# A minibinder against a GNAT family N-acetyltransferase

The target is a GNAT family N-acetyltransferase from Limosilactobacillus.

Target sequence: MKSTDINRVMDIWLTTNLEAHPFINPNYWYQNSSNVQNAIQQADVYCSVSANEYIQGFIGLQDNYIAGLFIAKEYQSQHLGTNLLNVAKEEHQQLVLDVYLENQRAIKFYQQNGFQITKHNSLEAEMTWLK

Starting binder sequence: MKTLYELARERASEVAREYLRKGATVIRKLNAGDYLVVTVIYREEVEEDGETYAVATIFVLIFRLNERGEYELISERRYERRRRRPR

Modelled complex:
């Protein structure tokens, strides 16, 4: 992974998580950035790119687990998240993820894309898609 | 240096290139070593027999870096997914 790719991916990761999770202390994201960067360099990562190869969003996979799906704000509402999920769906018979219960926007997005809540606690839901 | 778009437009099948001209989304796999894995995906609505379908056409292109530092297309596969839209 080129350094320019990882820098852009980390920027998307940080900004989207800060926006989506106002109920979480921002320091959580800052403190986890280096761990996430290391994990992304070892993961299966697919990114949507513009014609000049500018990364618009990405999905990170650890086998069949979706570690994250992130679209930069300026590229949202272009179905890029659905397109990235379609790539993951072609590679796997089952996909699993965890999402904060308070992130209802993400829950609705995954439900619209064929995911179902399979269990939850007071903070998070596990969501599963089967091919 | 060629972009993923330029490689796909030059090396993909004529059918895949037609979808690129229509504005398909381009998705690149990172961490692929000597391989470059490019997905071209185009979504549209199609009317057939009074029904509306959401159709996704997907091409997966796999390039491999050769000894000259140039990418060669080694695989192209096509997939289609259709879903009837509710009225």
């Amino acid at each position: 992974m080129k350094s320019t790719d990882i820098n852009r991916v980390m920027d998307i990761w940080l900004t989207t998580n800060l926006e989506a999770h106002p109920f979480i202390n921002p320091n959580y994201w800052y403190q986890n950035s280096s761990n996430v960067q290391n994990a992304i360099q070892q993961a299966d990562v697919y990114c949507s790119v513009s014609a000049n190869e500018y990364i618009q969003g990405f999905i990170g996979l650890q086998d069949n687990y979706i570690a994250g799906l992130f679209i930069a704000k300026e590229y949202q509402s272009q179905h890029l998240g659905t397109n990235l999920l379609n790539v993951a769906k072609e590679e796997h018979q089952q996909l699993v993820l965890d999402v904060y219960l308070e992130n209802q926007r993400a829950i609705k997005f995954y439900q619209q894309n064929g995911f179902q809540i399979t269990k939850h606690n007071s903070l998070e839901a596990e969501m599963t898609w089967l091919k | 240096m060629k972009t993923l778009y330029e490689l796909a437009r030059e090396r993909a099948s004529e059918v895949a290139r037609e979808y690129l001209r229509k504005g398909a989304t381009v998705i690149r796999k990172l961490n692929a070593g000597d391989y470059l894995v490019v997905t071209v995906i185009y979504r549209e609505e199609v009317e057939e027999d009074g029904e509306t379908y959401a159709v996704a056409t997907i091409f997966v292109l796999i390039f491999r870096l050769n000894e000259r530092g140039e990418y060669e297309l080694i695989s192209e596969r096509r997939y289609e997914r259709r879903r009837r839209r509710p009225r």

The structures are computed, and every effect on binding is a prediction drawn from a modelled interface rather than a measurement.

## The binder's sheet and first helix

With glutamate in place of the binder's Arg43, is the design better, worse or equivalent? Better, by prediction. On the second strand, arginine rests against the target's His79, whereas glutamate only grazes Thr82, Asn83 and Asn86. The benefit may be indirect, since binder Thr25 gains packing with target Asn83, and binder Ile58 with target Glu90. This design becomes the incumbent, the best so far and the base for further swaps.

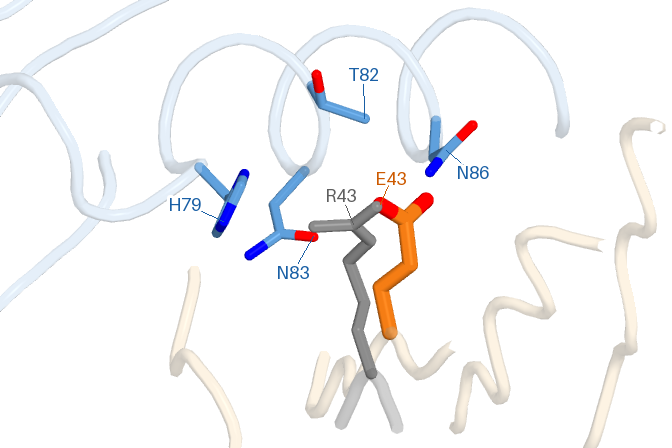
Glutamate (orange) in place of Arg43 (gray), with target His79, Thr82, Asn83 and Asn86 in blue. In every panel, a dashed line is a polar contact in that particular model; the discussion ignores those that don't recur across predictions.

Is leucine in place of the binder's Tyr5 deleterious to binding? No, it is predicted to be neutral. From the first helix, tyrosine lies against target loop residues Ser50 and Ala51. Leucine keeps only Ala51, suggesting that the ring's extra reach matters little. The incumbent stands.

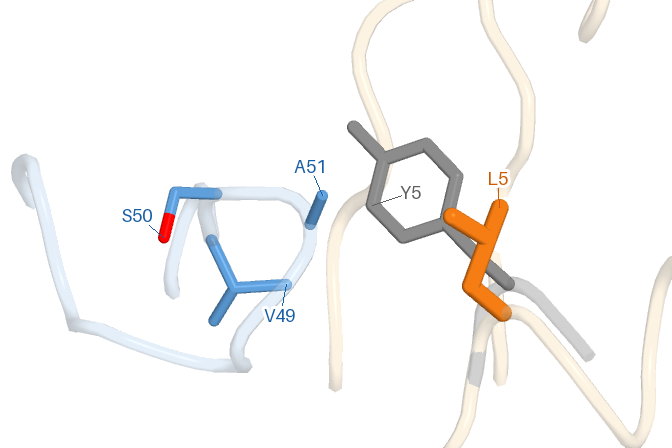
Leucine in place of Tyr5, with target Val49, Ser50 and Ala51.

Do isoleucine in place of the binder's Val26 and phenylalanine in place of Lys29 together improve or spoil binding? They are predicted to spoil it badly. On the first strand, Val26 pairs backbones with target Val49 and packs against it, while Lys29 leans on target Tyr46. The variant cannot be placed reliably, so its contacts cannot say which swap is responsible. Neither is kept.

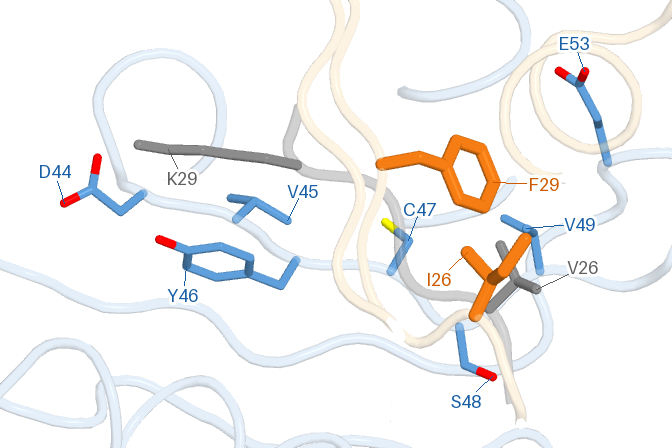
Isoleucine in place of Val26 and phenylalanine in place of Lys29, overlaid on the earlier pose, with target Asp44 through Val49.

If the incumbent acquires lysine in place of Arg28 and proline in place of Arg83, which way would binding move? Probably nowhere; the prediction stays flat. Lysine, also positive, preserves the salt bridge to target Asp5 and the backbone pairing with Cys47, though it nears the target's like-charged Lys2. Proline gives up a hydrogen bond to the backbone of target Gln112 but removes a positive charge beside target Lys89. The incumbent is unchanged.

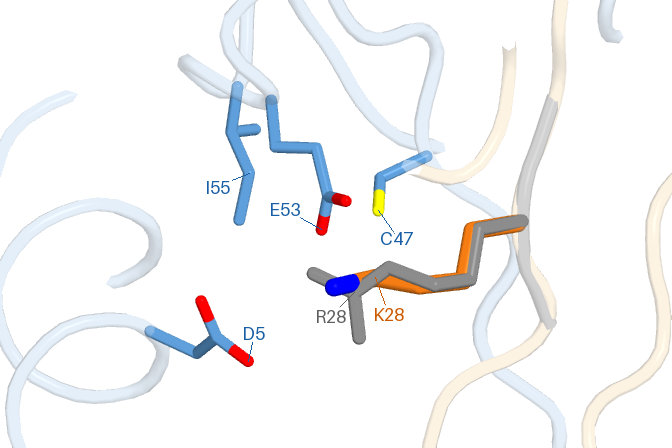
Lysine in place of Arg28, with target Asp5, Cys47, Glu53 and Ile55.

## The strands facing the target's helices

Does tyrosine in place of the binder's Thr39 make a better, worse or equivalent design? A better one, as computed. Threonine, on the second strand, touches target Val87. Tyrosine keeps that contact, reaches the target's Tyr46 and hydrogen-bonds to Glu91, so a ring with a polar tip seems to suit this partly nonpolar, partly charged patch. Binder Glu43 also gains a hydrogen bond to target Asn86. Tyr39 is carried forward.

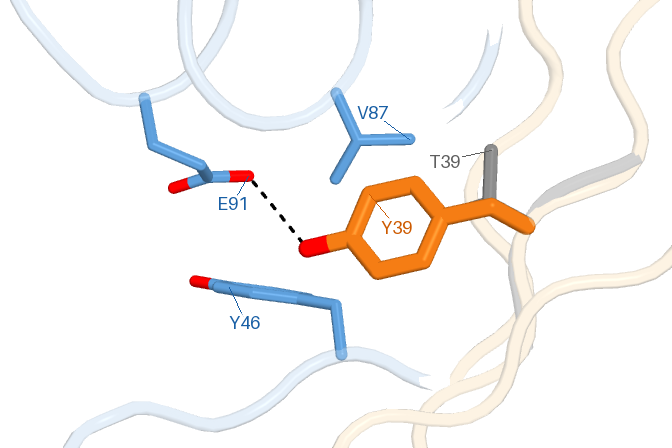
Tyrosine in place of Thr39, with target Tyr46, Val87 and Glu91.

Is aspartate in place of the binder's Tyr79 harmful to binding? No, it is predicted to be advantageous. Both side chains, on the fourth strand, rest against target Glu90, and aspartate brings a like charge close to it. Any repulsion may be outweighed by changes nearby: binder Arg77 gains a salt bridge to Glu90, and binder Arg83 a hydrogen bond to target Asn113. Asp79 joins the incumbent.

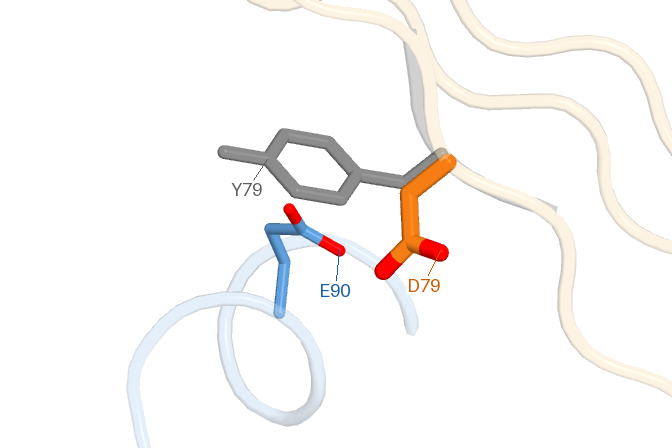
Aspartate in place of Tyr79, with target Glu90.

Does alanine in place of the binder's Arg83 tend to improve or spoil binding? In the prediction, it seems to do neither. Alanine loses the hydrogen bonds to target Asn113 and the Gln112 backbone, along with the like-charge encounter with Lys89. Binder Arg81 gains a hydrogen bond to target Asn86 and binder Pro86 meets Gln112, which may compensate. Arg83 stays.

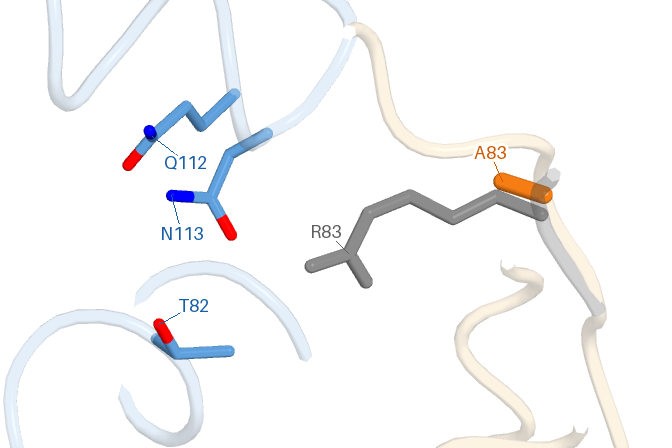
Alanine in place of Arg83, with target Thr82, Gln112 and Asn113.

Suppose the incumbent takes proline in place of Arg77: where would binding go? Sharply downward, the prediction says. Arginine's salt bridges to target Glu90 and Glu91 vanish, and proline makes no lasting contact. The binder shifts, and its Thr3 and Leu4 leave target Glu53. Both the lost charge and proline's poor fit in a strand could contribute. The swap is dropped.

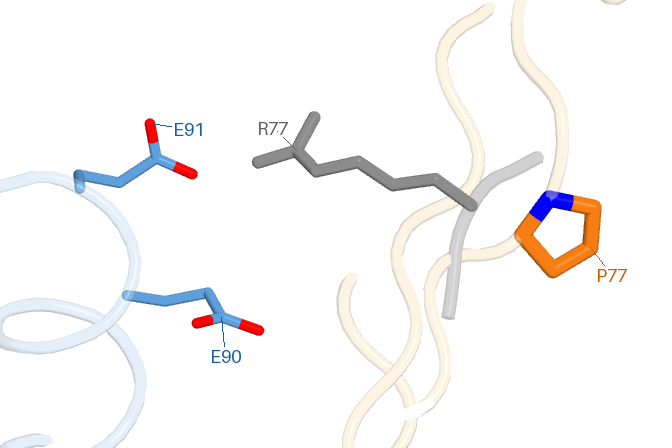
Proline in place of Arg77, with target Glu90 and Glu91.

## The first helix and the sheet's edges

With alanine in place of the binder's Leu4 and leucine in place of Arg81, is binding better, worse or equivalent? It is predicted to be better. Ala4 loses the packing and backbone hydrogen bond with target Glu53, while binder Tyr5 moves onto Glu53 and binder Arg9 engages target Ser50 and Ala51.

Arg81 hydrogen-bonds to the backbone of target Asn86, touches Lys89 and forms a salt bridge with Glu90, but sits near the positive Lys131. Leucine simply packs against Asn86 and Lys89, perhaps a better match for their carbon portions. Neither swap can be credited alone, and both are kept.

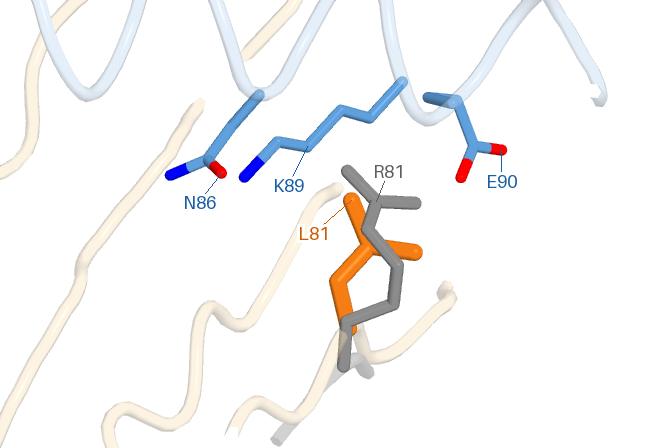
Leucine in place of Arg81, with target Asn86, Lys89 and Glu90.

Is threonine in place of the binder's Arg28 deleterious? No, its computed effect is neutral. Arginine's packing against target Cys47 and its salt bridge, now with Glu53, disappear, but the backbone pairing with Cys47 survives. That pairing probably matters more than the side chain. The incumbent keeps arginine.

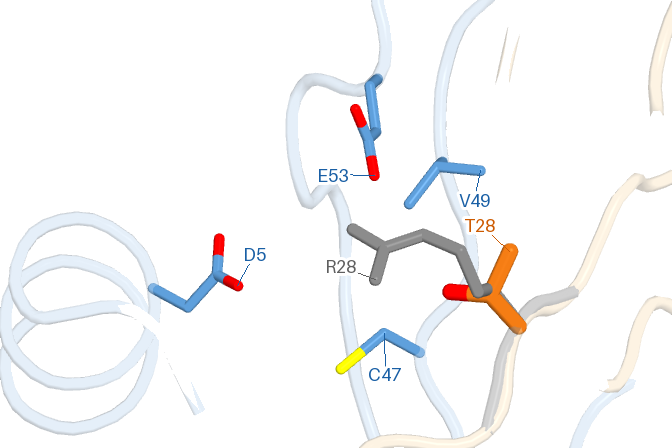
Threonine in place of Arg28, with target Asp5, Cys47, Val49 and Glu53.

Would valine in place of the binder's Tyr5 improve binding or spoil it? Neither, by prediction. Valine touches target Glu53 as tyrosine does, although binder Arg28 loses its packing against target Cys47. The ring again looks dispensable, and the incumbent holds.

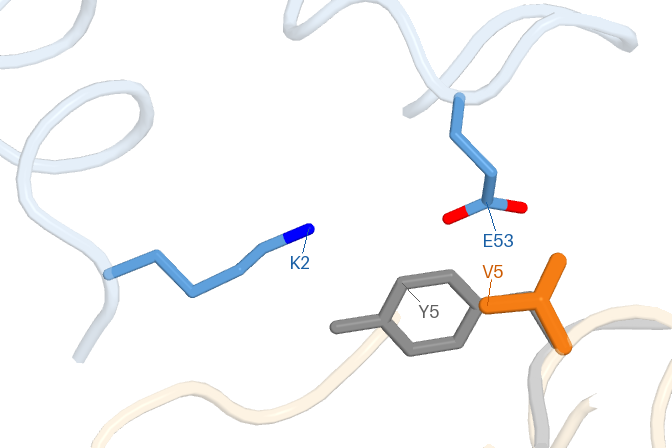
Valine in place of Tyr5, with target Lys2 and Glu53.

If the incumbent acquires arginine in place of Glu18 and tyrosine in place of Asp79, which way does binding move? It is expected to stay level. Binder position 18, in the first helix, has no stable target contact either way. Tyr79 still lies against target Glu90, without the like charge, and the first helix rearranges its contacts. The contacts do not explain why undoing an earlier gain costs nothing in this pairing. Neither swap is adopted.

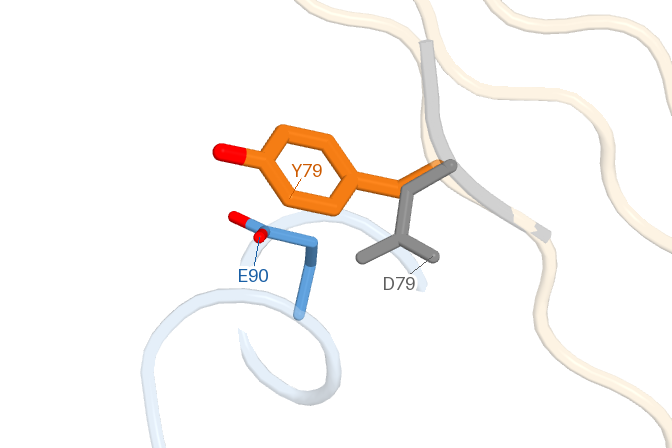
Tyrosine in place of Asp79, with target Glu90.

## The sheet's face, the first strand and its loop

Is the design with valine in place of the binder's Ala56 better, worse or equivalent? Worse, as modelled. Alanine, on the third strand, just brushes target Asn86. Valine packs against it, but binder Leu81 loses its own contact there and binder Arg83 loses its hydrogen bond to target Asn113. The branched side chain may crowd its neighbours. Ala56 remains.

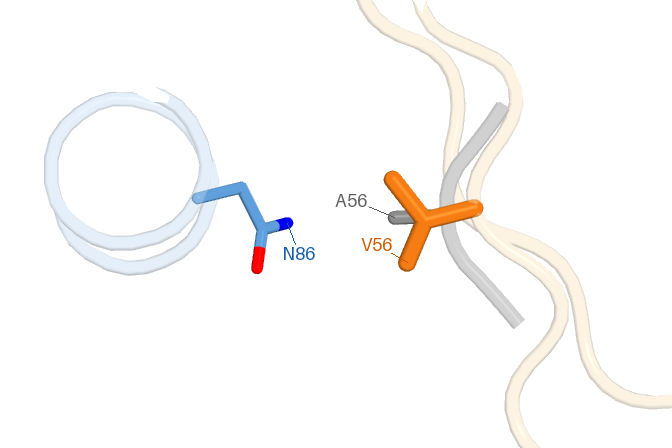
Valine in place of Ala56, with target Asn86.

Are lysine in place of the binder's Ile41 and arginine in place of Asp79 deleterious together? Yes, severely so in the prediction. Ile41, on the second strand, covers target Asn83, Asn86 and Val87. Lysine hydrogen-bonds to Asn83 but loses Val87, while Arg79 gains a salt bridge to target Glu90. Putting a charge in isoleucine's nonpolar site is a plausible cause, though neither swap is tested alone. Both are discarded.

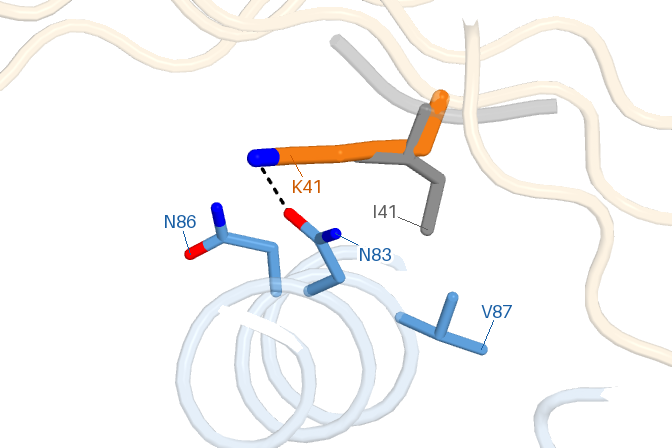
Lysine in place of Ile41, with target Asn83, Asn86 and Val87.

Does phenylalanine in place of the binder's Lys29, on its own, improve or spoil binding? It is predicted to do neither. The ring trades a salt bridge with target Asp44 for packing against Asp44 and Val45, and keeps Tyr46. This casts suspicion on isoleucine at binder position 26 in the earlier pair, although the incumbent has since changed. Lys29 stays.

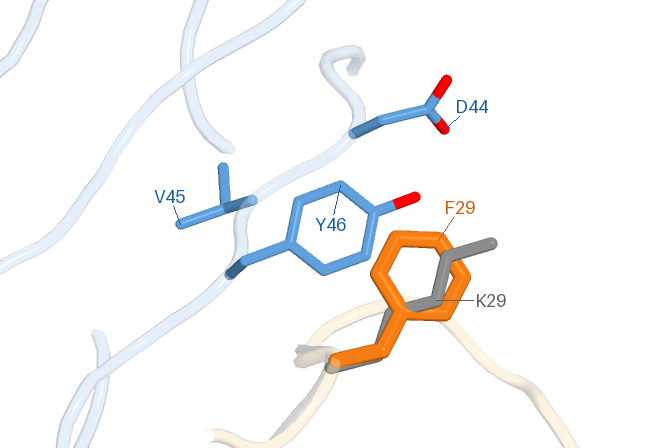
Phenylalanine in place of Lys29, with target Asp44, Val45 and Tyr46.

Were the incumbent to take isoleucine in place of Lys29 and lysine in place of Leu81, where would binding head? Steeply downward, by prediction. Ile29 keeps target Tyr46 but loses the Asp44 salt bridge. Lys81 retains leucine's contacts and pairs with target Glu90, yet approaches the positive Lys131, as arginine does at this position. Since phenylalanine sheds the Asp44 bridge harmlessly, repulsion or isoleucine's shape is a likelier cause, but the effects cannot be separated. The incumbent stands.

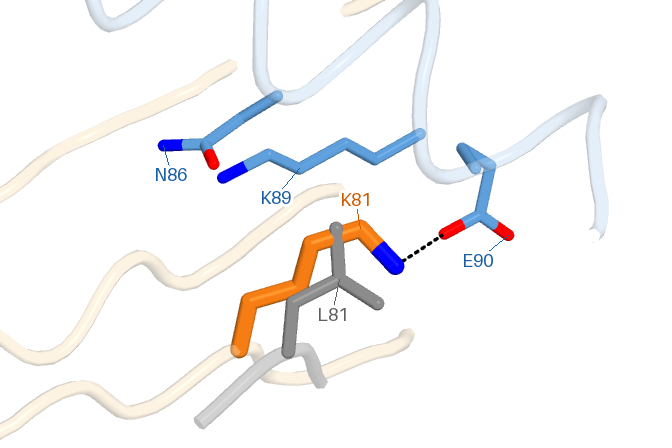
Lysine in place of Leu81, with target Asn86, Lys89 and Glu90.

With valine in place of the binder's Ile27 and lysine in place of Arg83, is binding better, worse or equivalent? Equivalent, as computed. Ile27 nestles between the target's strand (Tyr46, Cys47, Ser48) and helix (Asn83, Leu84, Val87). Valine loses only Asn83 and apparently fills enough of this groove. Lys83 gives up the hydrogen bonds to target Gln112 and Asn113 and merely skims Gly114. Neither swap is retained.

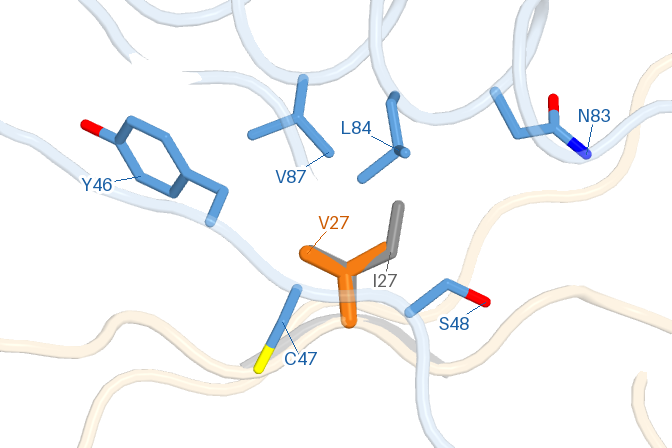
Valine in place of Ile27, with target Tyr46, Cys47, Ser48, Asn83, Leu84 and Val87.

Does tryptophan in place of the binder's Tyr39 harm binding? No, the predicted effect is neutral. Tryptophan lies against target Val87 and Glu91 but lacks tyrosine's contact with Tyr46 and hydrogen bond to Glu91. Aromatic bulk, more than that bond, may therefore explain tyrosine's advantage over threonine. Tyr39 is kept.

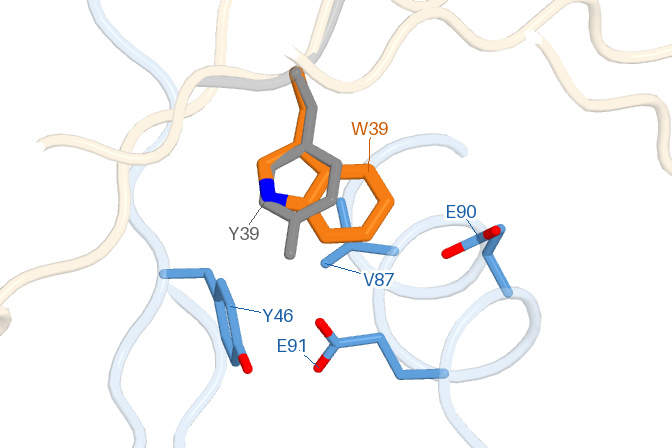
Tryptophan in place of Tyr39, with target Tyr46, Val87, Glu90 and Glu91.

Is methionine in place of the binder's Asn31 likely to improve or spoil binding? It is predicted to spoil it greatly. From the loop after the first strand, asparagine touches target Gln41 and hydrogen-bonds to the backbones of Ile40, Gln41 and Ala43. The variant has no dependable placement, perhaps because methionine's side chain cannot supply those bonds. The incumbent keeps Asn31.

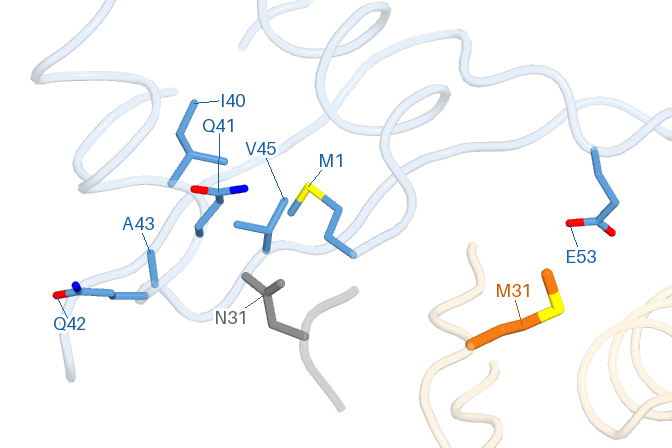
Methionine in place of Asn31, overlaid on the earlier pose, with target Ile40 through Ala43.

## The whole interface

The best design carries alanine in place of Leu4, tyrosine in place of Thr39, glutamate in place of Arg43, aspartate in place of Tyr79 and leucine in place of Arg81. It is predicted to bind far better than the start, with a confidently modelled interface.

Final binder sequence: MKTAYELARERASEVAREYLRKGATVIRKLNAGDYLVVYVIYEEEVEEDGETYAVATIFVLIFRLNERGEYELISERRDELRRRRPR

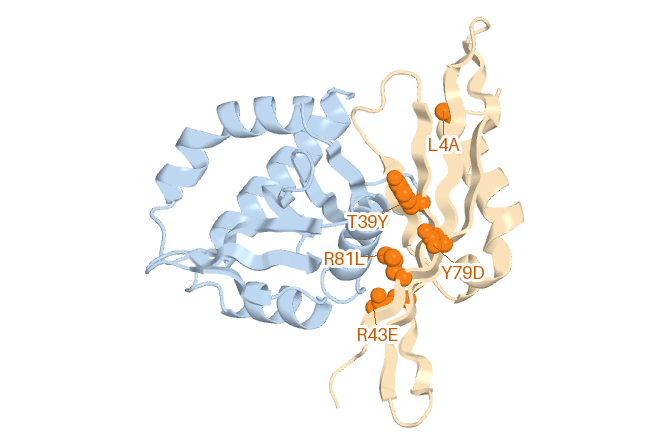
The final complex, with the target pale blue, the binder pale orange and side chains that differ from the start as orange spheres.

Along the target's strand, the predictions favor backbone pairing from binder Val26, Arg28 and Leu30 to target Val49, Cys47 and Val45. They also favor a branched nonpolar residue at binder position 27, in the groove, and asparagine at 31 to bond with the target's backbone.

Against the target's helix, they favor a binder with an aromatic ring at 39, glutamate over arginine at 43, a small side chain at 56, and arginine at 77 to meet target Glu90 and Glu91. Nonpolar residues at binder positions 41 and 81 look preferable, on the evidence of paired swaps only, and support for aspartate at 79 is mixed.

Binder positions 5, 28 and 83 tolerate varied side chains, and 29 accepts phenylalanine. The predictions argue against proline at 77, methionine at 31 and valine at 56 and, less certainly, against isoleucine at 26 and lysine at 41 or 81.